# Side-chain swaps in a minibinder against a DUF2218 protein

The surface that the binder covers is mostly helical, and it mixes aromatic rings with the positively charged side chains of arginine and lysine. It belongs to a DUF2218 domain-containing protein from Gammaproteobacteria.

Target sequence: MIATTTVKTATPSKYINRLCKHFAHKVTVQYDDNQGEVIFNVGKGLIAKMADGLIMTAEADTQENLATVIEIMDRHFVRVAWQEELTLSWTKPSV

Starting minibinder, 63 residues: PSAETIIAILDTAIQILKAILRRLRRMRASGKGGNKKELSKQIAIVVYLIERLYKLQDKYEPV

Predicted complex (target, then binder):
Amino acid sequence: MIATTTVKTATPSKYINRLCKHFAHKVTVQYDDNQGEVIFNVGKGLIAKMADGLIMTAEADTQENLATVIEIMDRHFVRVAWQEELTLSWTKPSV
Amino acid sequence: PSAETIIAILDTAIQILKAILRRLRRMRASGKGGNKKELSKQIAIVVYLIERLYKLQDKYEPV
């Protein structure tokens, strides 16, 4: 089960590094300037550069775990990008 | 106090600082206040404080 959100930003690498650096103190993370993978105990979070910003992906095996991964990713991204005053919209595939 | 209580207190402080920041930015943009250099110093201090409070908040969260 997956959900995604896209963010327009001129500084995608800054947010990738800030978000992944935060998570690296707490869970298993691999990241560089272009992408990050965060392994939670209930699922996985991905963040990657795209054309005009970045995309984040939440993955989990249940709807409940997916909602937890979404909440964690949303809360921390909005915090690291607080000056942009964002509201994120997460999209799930039809099911 | 519990970690959840500390996070909530920090969030309230951050909200207050963000309101102050919006006011300072409006004052600088409008040209009112007469001292753009002083307003810019105050804005930088408020931004720094918000960043420090977010870092402190991170310490109290498990993830």

All structures and binding outcomes described here are computed, and none comes from an experiment. Each mutant makes one swap in the parent, the best binder design up to that point, and is compared with it.

## 1. Position 57

Swapping glutamine 57 to leucine leaves computed binding about level, so the parent stays. Gln57, in the binder's second helix, hydrogen-bonds to the target's Arg79. Leucine rests against that arginine instead, perhaps offsetting the lost bond.

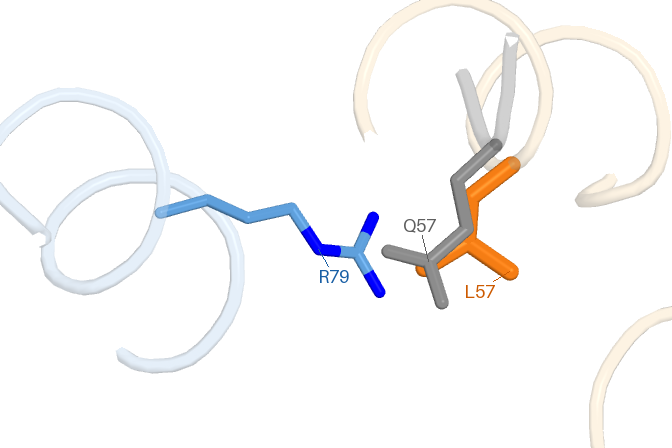
Glutamine 57 (old side chain, gray) to leucine (new, orange), with the target's Arg79 (blue). Throughout, dashed lines are the polar contacts of just the one model drawn; a bond that most other predictions lack is treated as absent in the text.

## 2. Position 18

Lysine 18 to isoleucine, in the first helix, has little predicted effect and is not kept. Lysine only grazes the target's Trp82, whereas isoleucine packs against it. Elsewhere, the binder's Asp58 loses its salt bridge to target Arg79, and binder Val63 its backbone hydrogen bond to target Arg75.

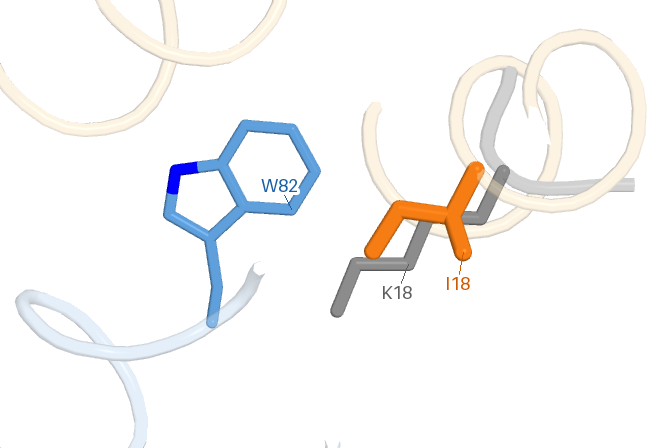
Lysine 18 to isoleucine, with the target's Trp82.

## 3. Position 54

With tyrosine 54 to isoleucine, expected affinity hardly changes, and the parent stands. This second-helix tyrosine lies against the target's Arg79 and Trp82. Isoleucine retains only the tryptophan contact, while binder Gln57 gains packing against Arg79, suggesting that the ring is dispensable here.

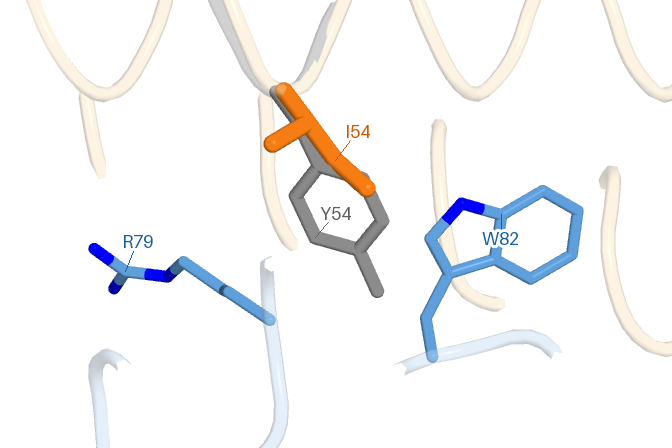
Tyrosine 54 to isoleucine, with the target's Arg79 and Trp82.

## 4. Position 51

Glutamate 51 to leucine is predicted to impair binding and is dropped. From the second helix, glutamate leans on the target's Trp82. Although leucine generally suits an aromatic neighbour, this mutant cannot be placed reliably, hinting that polarity matters here.

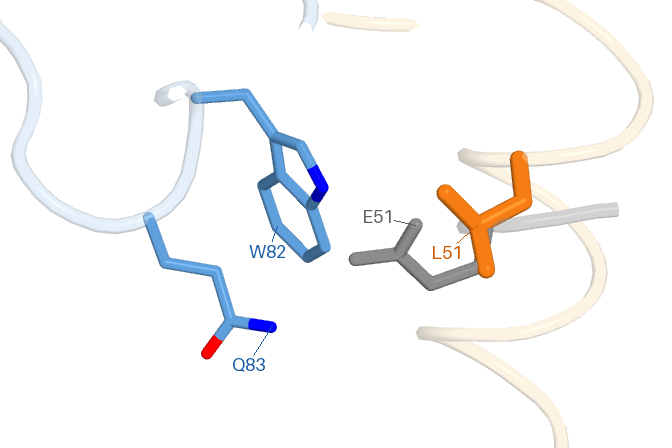
Glutamate 51 to leucine, with the target's Trp82 and Gln83.

## 5. Position 58

The modelled interaction gets stronger with aspartate 58 to serine, and this mutant becomes the parent. Late in the second helix, serine keeps the backbone hydrogen bond to the target's Lys26 and replaces the salt bridge to target Arg79 with a hydrogen bond. Bonding and packing with target His22 disappear, as does binder Val63's contact with target Phe40. A smaller polar group may fit more easily, though the contacts alone do not explain the gain.

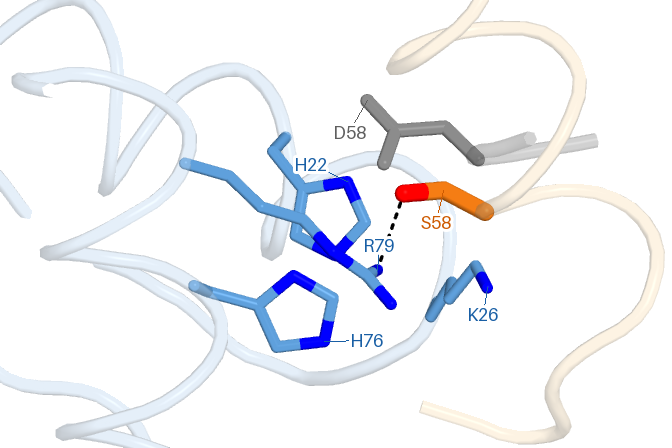
Aspartate 58 to serine, with the target's His22, Lys26, His76 and Arg79.

## 6. Position 18

Changing lysine 18 to tryptophan sends computed binding sharply down, so lysine stays. In this parent it packs against the target's Trp82, but the mutant has no dependable bound arrangement. Since isoleucine is tolerated earlier, bulk is a likelier cause than lost charge.

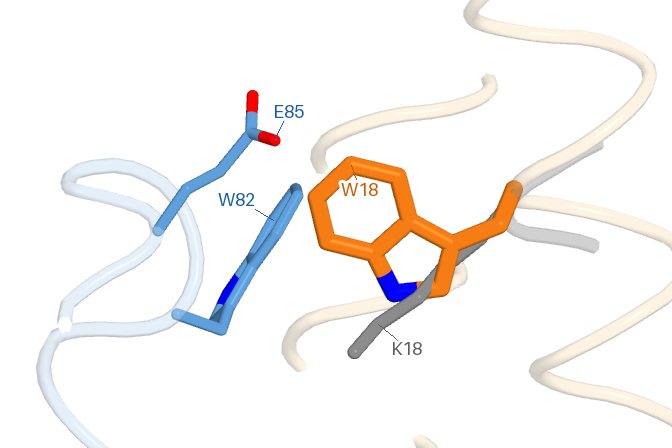
Lysine 18 to tryptophan, with the target's Trp82 and Glu85.

## 7. Position 51

Glutamate 51 to aspartate is expected to enhance affinity and is carried forward. Packing against the target's Trp82 gives way to a hydrogen bond, plausibly because the shorter side chain presents its carboxylate to the indole NH. The binder's Ser58 also gains a hydrogen bond to target His76, and binder Glu61 settles against target Arg75.

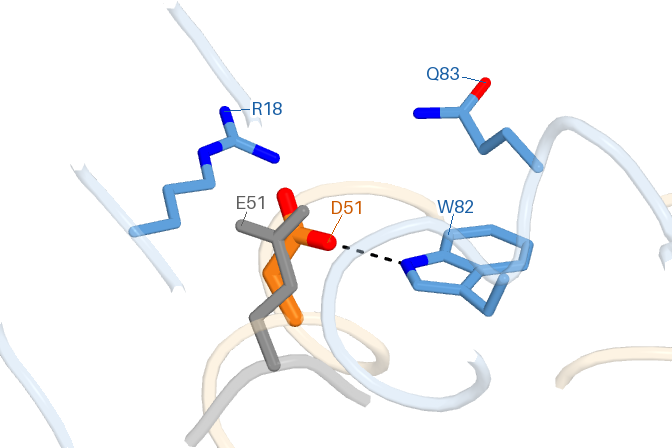
Glutamate 51 to aspartate, with the target's Arg18, Trp82 and Gln83.

## 8. Position 57

In a parent carrying Asp51 and Ser58, glutamine 57 to leucine makes the modelled interaction weaker and is set aside. Leucine still touches the target's Arg79 but cannot hydrogen-bond to it. Binder Ser58 loses its bonds to target His76 and Arg79, and binder Glu61 its packing against target Arg75, although binder Val63 gains contact with the target's Phe23 and Phe40. A previously neutral swap now seems to disturb a polar network.

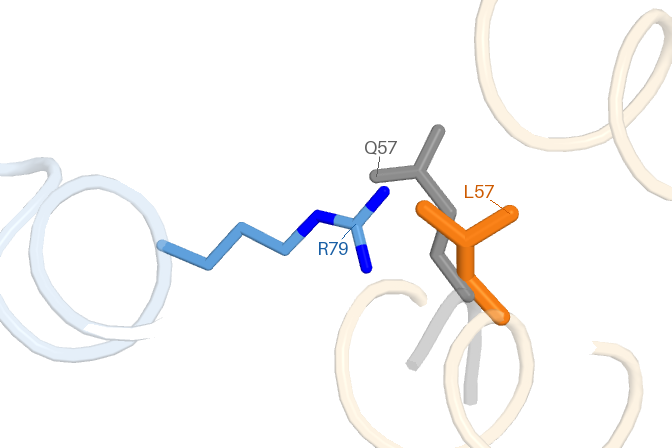
Glutamine 57 to leucine, with the target's Arg79.

## 9. Position 50

Isoleucine 50 to tyrosine is expected to reduce affinity greatly, and the parent is retained. Isoleucine, in the second helix, sits against the target's Trp82. The mutant's placement is uncertain, possibly because the larger ring lacks room.

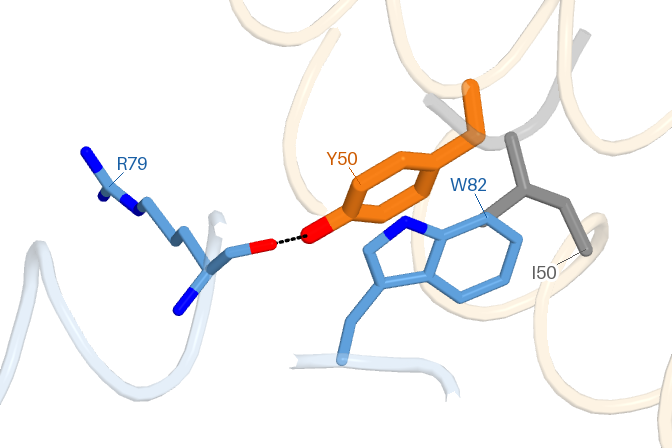
Isoleucine 50 to tyrosine, with the target's Arg79 and Trp82.

## 10. Position 47

Computed binding goes down with valine 47 to lysine, which is discarded. Either side chain reaches the target's Trp82 from the second helix, but the binder's Lys18 loses its packing there. Repulsion between the lysines could be responsible.

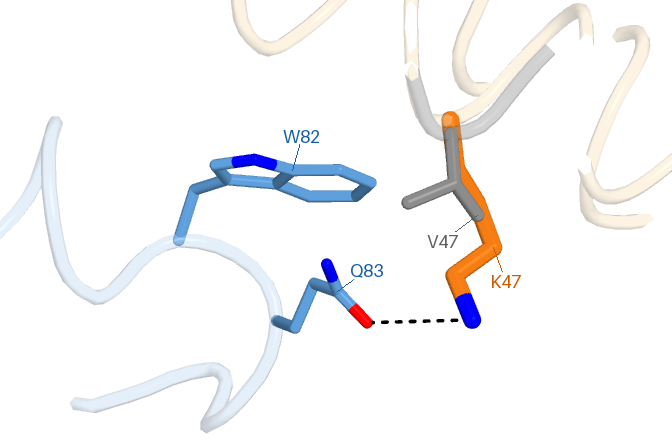
Valine 47 to lysine, with the target's Trp82 and Gln83.

## 11. Position 51

Aspartate 51 to lysine is predicted to impair binding severely, so aspartate remains. Lysine cannot accept the hydrogen bond from the target's Trp82 and merely brushes that residue and neighbouring Gln83. Binder Ser58 also loses its bond to target His76. Together, the variants suggest that position 51 needs a short acceptor.

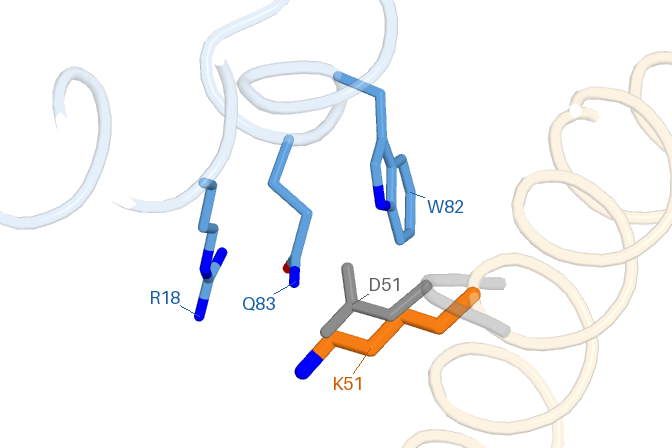
Aspartate 51 to lysine, with the target's Arg18, Trp82 and Gln83.

## 12. Position 61

On swapping glutamate 61 to asparagine, the modelled interaction gets much weaker, and the parent stays. From the binder's terminal loop, glutamate forms salt bridges with the target's Arg75 and Arg79 and a backbone hydrogen bond with its Lys26. No trustworthy complex emerges with asparagine, which probably lacks the necessary charge and reach.

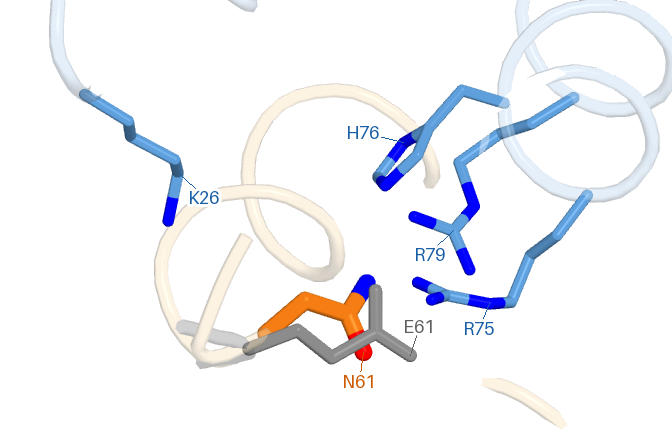
Glutamate 61 to asparagine, with the target's Lys26, Arg75, His76 and Arg79.

## 13. Position 54

Tyrosine 54 to glutamate brings a large fall in computed binding and is not adopted. Tyrosine's packing against the target's Arg79 and Trp82 gives way to an ill-defined interface. Given the tolerance for isoleucine, this position appears to need nonpolar surface, despite the nearby arginine.

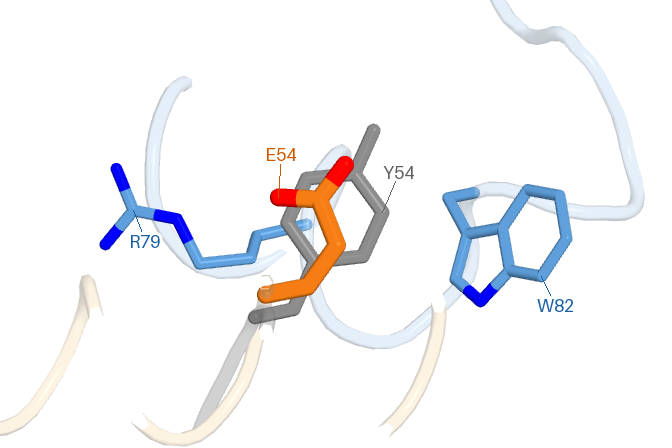
Tyrosine 54 to glutamate, with the target's Arg79 and Trp82.

## 14. Position 59

Lysine 59 to serine is predicted to improve binding and joins the parent. Both residues, late in the second helix, only skim the target's Lys26, so direct contacts offer no explanation. Removing a positive charge near a basic surface may ease repulsion.

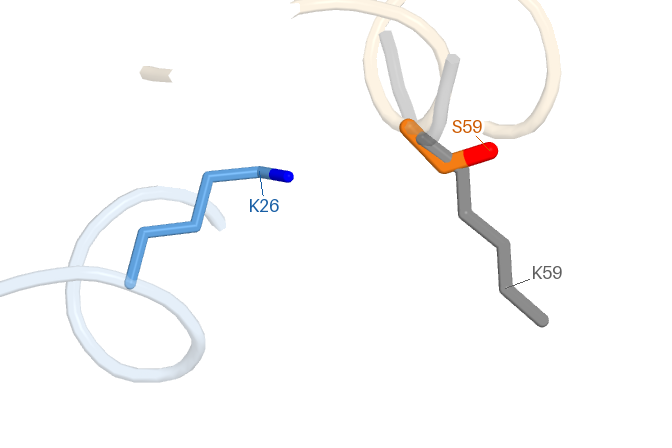
Lysine 59 to serine, with the target's Lys26.

## 15. Position 50

Expected affinity holds about steady with isoleucine 50 to valine, and isoleucine is retained. Valine preserves the packing against the target's Trp82, while binder Arg25 gains a hydrogen bond to target Gln83. The position seems to accept trimming more readily than enlargement.

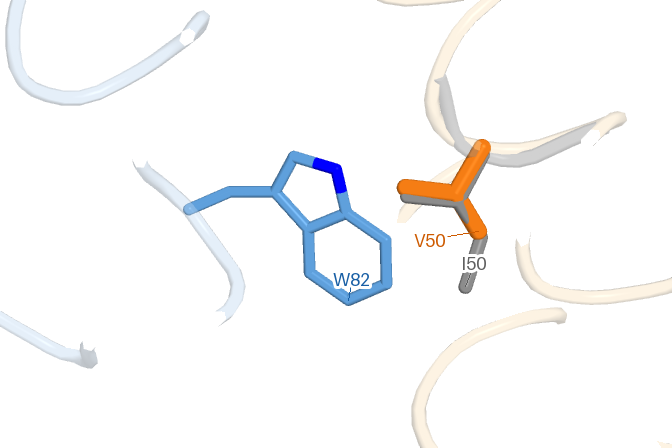
Isoleucine 50 to valine, with the target's Trp82.

## 16. Position 21

Leucine 21 to valine, in the first helix, is expected to reduce affinity and is left out. Leucine reaches the target's Trp82, whereas valine, apparently too short, makes no lasting contact. The binder's Arg25 and Val47 pick up target Gln83, but binder Val63 loses its backbone bond to target His76, and binder Lys55 approaches the target's like-charged Lys21.

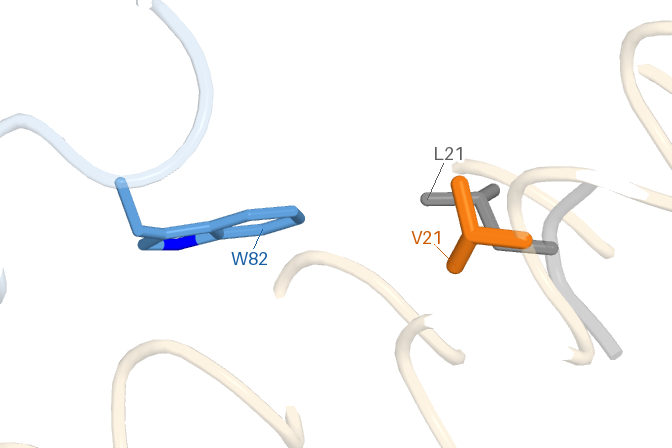
Leucine 21 to valine, with the target's Trp82.

## 17. Position 57

Glutamine 57 to methionine leaves the modelled interaction much as it is, and the parent stands. Methionine lies along the target's Arg79 without glutamine's hydrogen bond, and binder Arg25 gains a bond to target Gln83. Unlike leucine in mutant 8, it spares the bonds of binder Ser58, which may explain the difference.

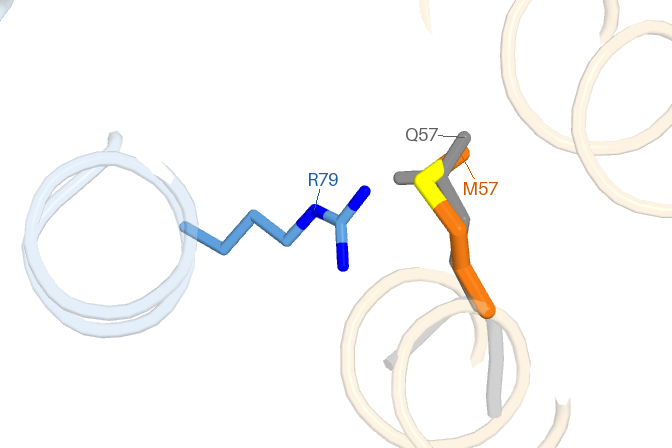
Glutamine 57 to methionine, with the target's Arg79.

## 18. Position 54

With Ser59 now in the parent, tyrosine 54 to glutamate again sends computed binding far down and is rejected. Without tyrosine against the target's Arg79 and Trp82, the binder finds no convincing placement, supporting a need for nonpolar packing here.

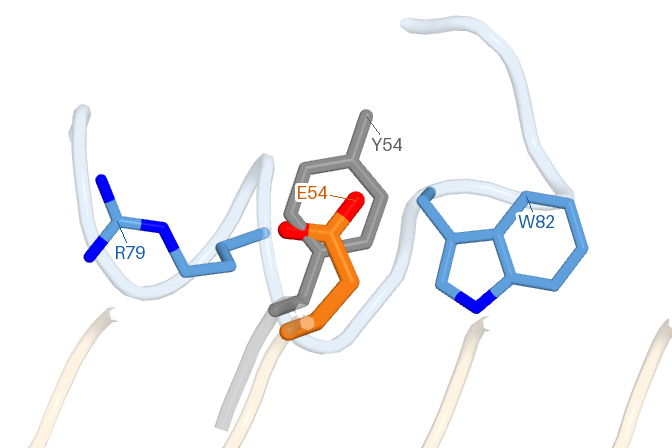
Tyrosine 54 to glutamate, with the target's Arg79 and Trp82.

## The resulting design and the target's preferences

The best design combines aspartate 58 to serine, glutamate 51 to aspartate and lysine 59 to serine. Its predicted binding is far stronger than that of the starting design, and its interface is modelled with confidence.

Final sequence: PSAETIIAILDTAIQILKAILRRLRRMRASGKGGNKKELSKQIAIVVYLIDRLYKLQSSYEPV

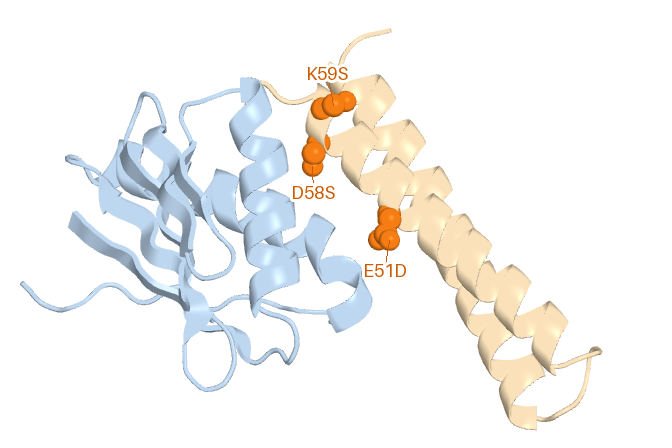
The final complex, with the target pale blue, the binder pale orange and the swapped side chains Asp51, Ser58 and Ser59 as orange spheres.

The predictions favor a binder that surrounds the target's Trp82 with well-sized side chains: leucine at 21, valine at 47, isoleucine or valine at 50, tyrosine or isoleucine at 54, and lysine or isoleucine at 18. Aspartate at 51 completes this group with a hydrogen bond.

Against the target's Lys26, Arg75, His76 and Arg79, they favor a charged glutamate at binder position 61 and small, neutral serines at 58 and 59. Glutamine or methionine suits 57, where leucine is predicted to impair binding once Asp51 and Ser58 are present.

The swaps to avoid, by these predictions, are large aromatics at 18 or 50, a shorter side chain at 21, lysine at 47, leucine or lysine at 51, glutamate at 54, and loss of the carboxylate at 61.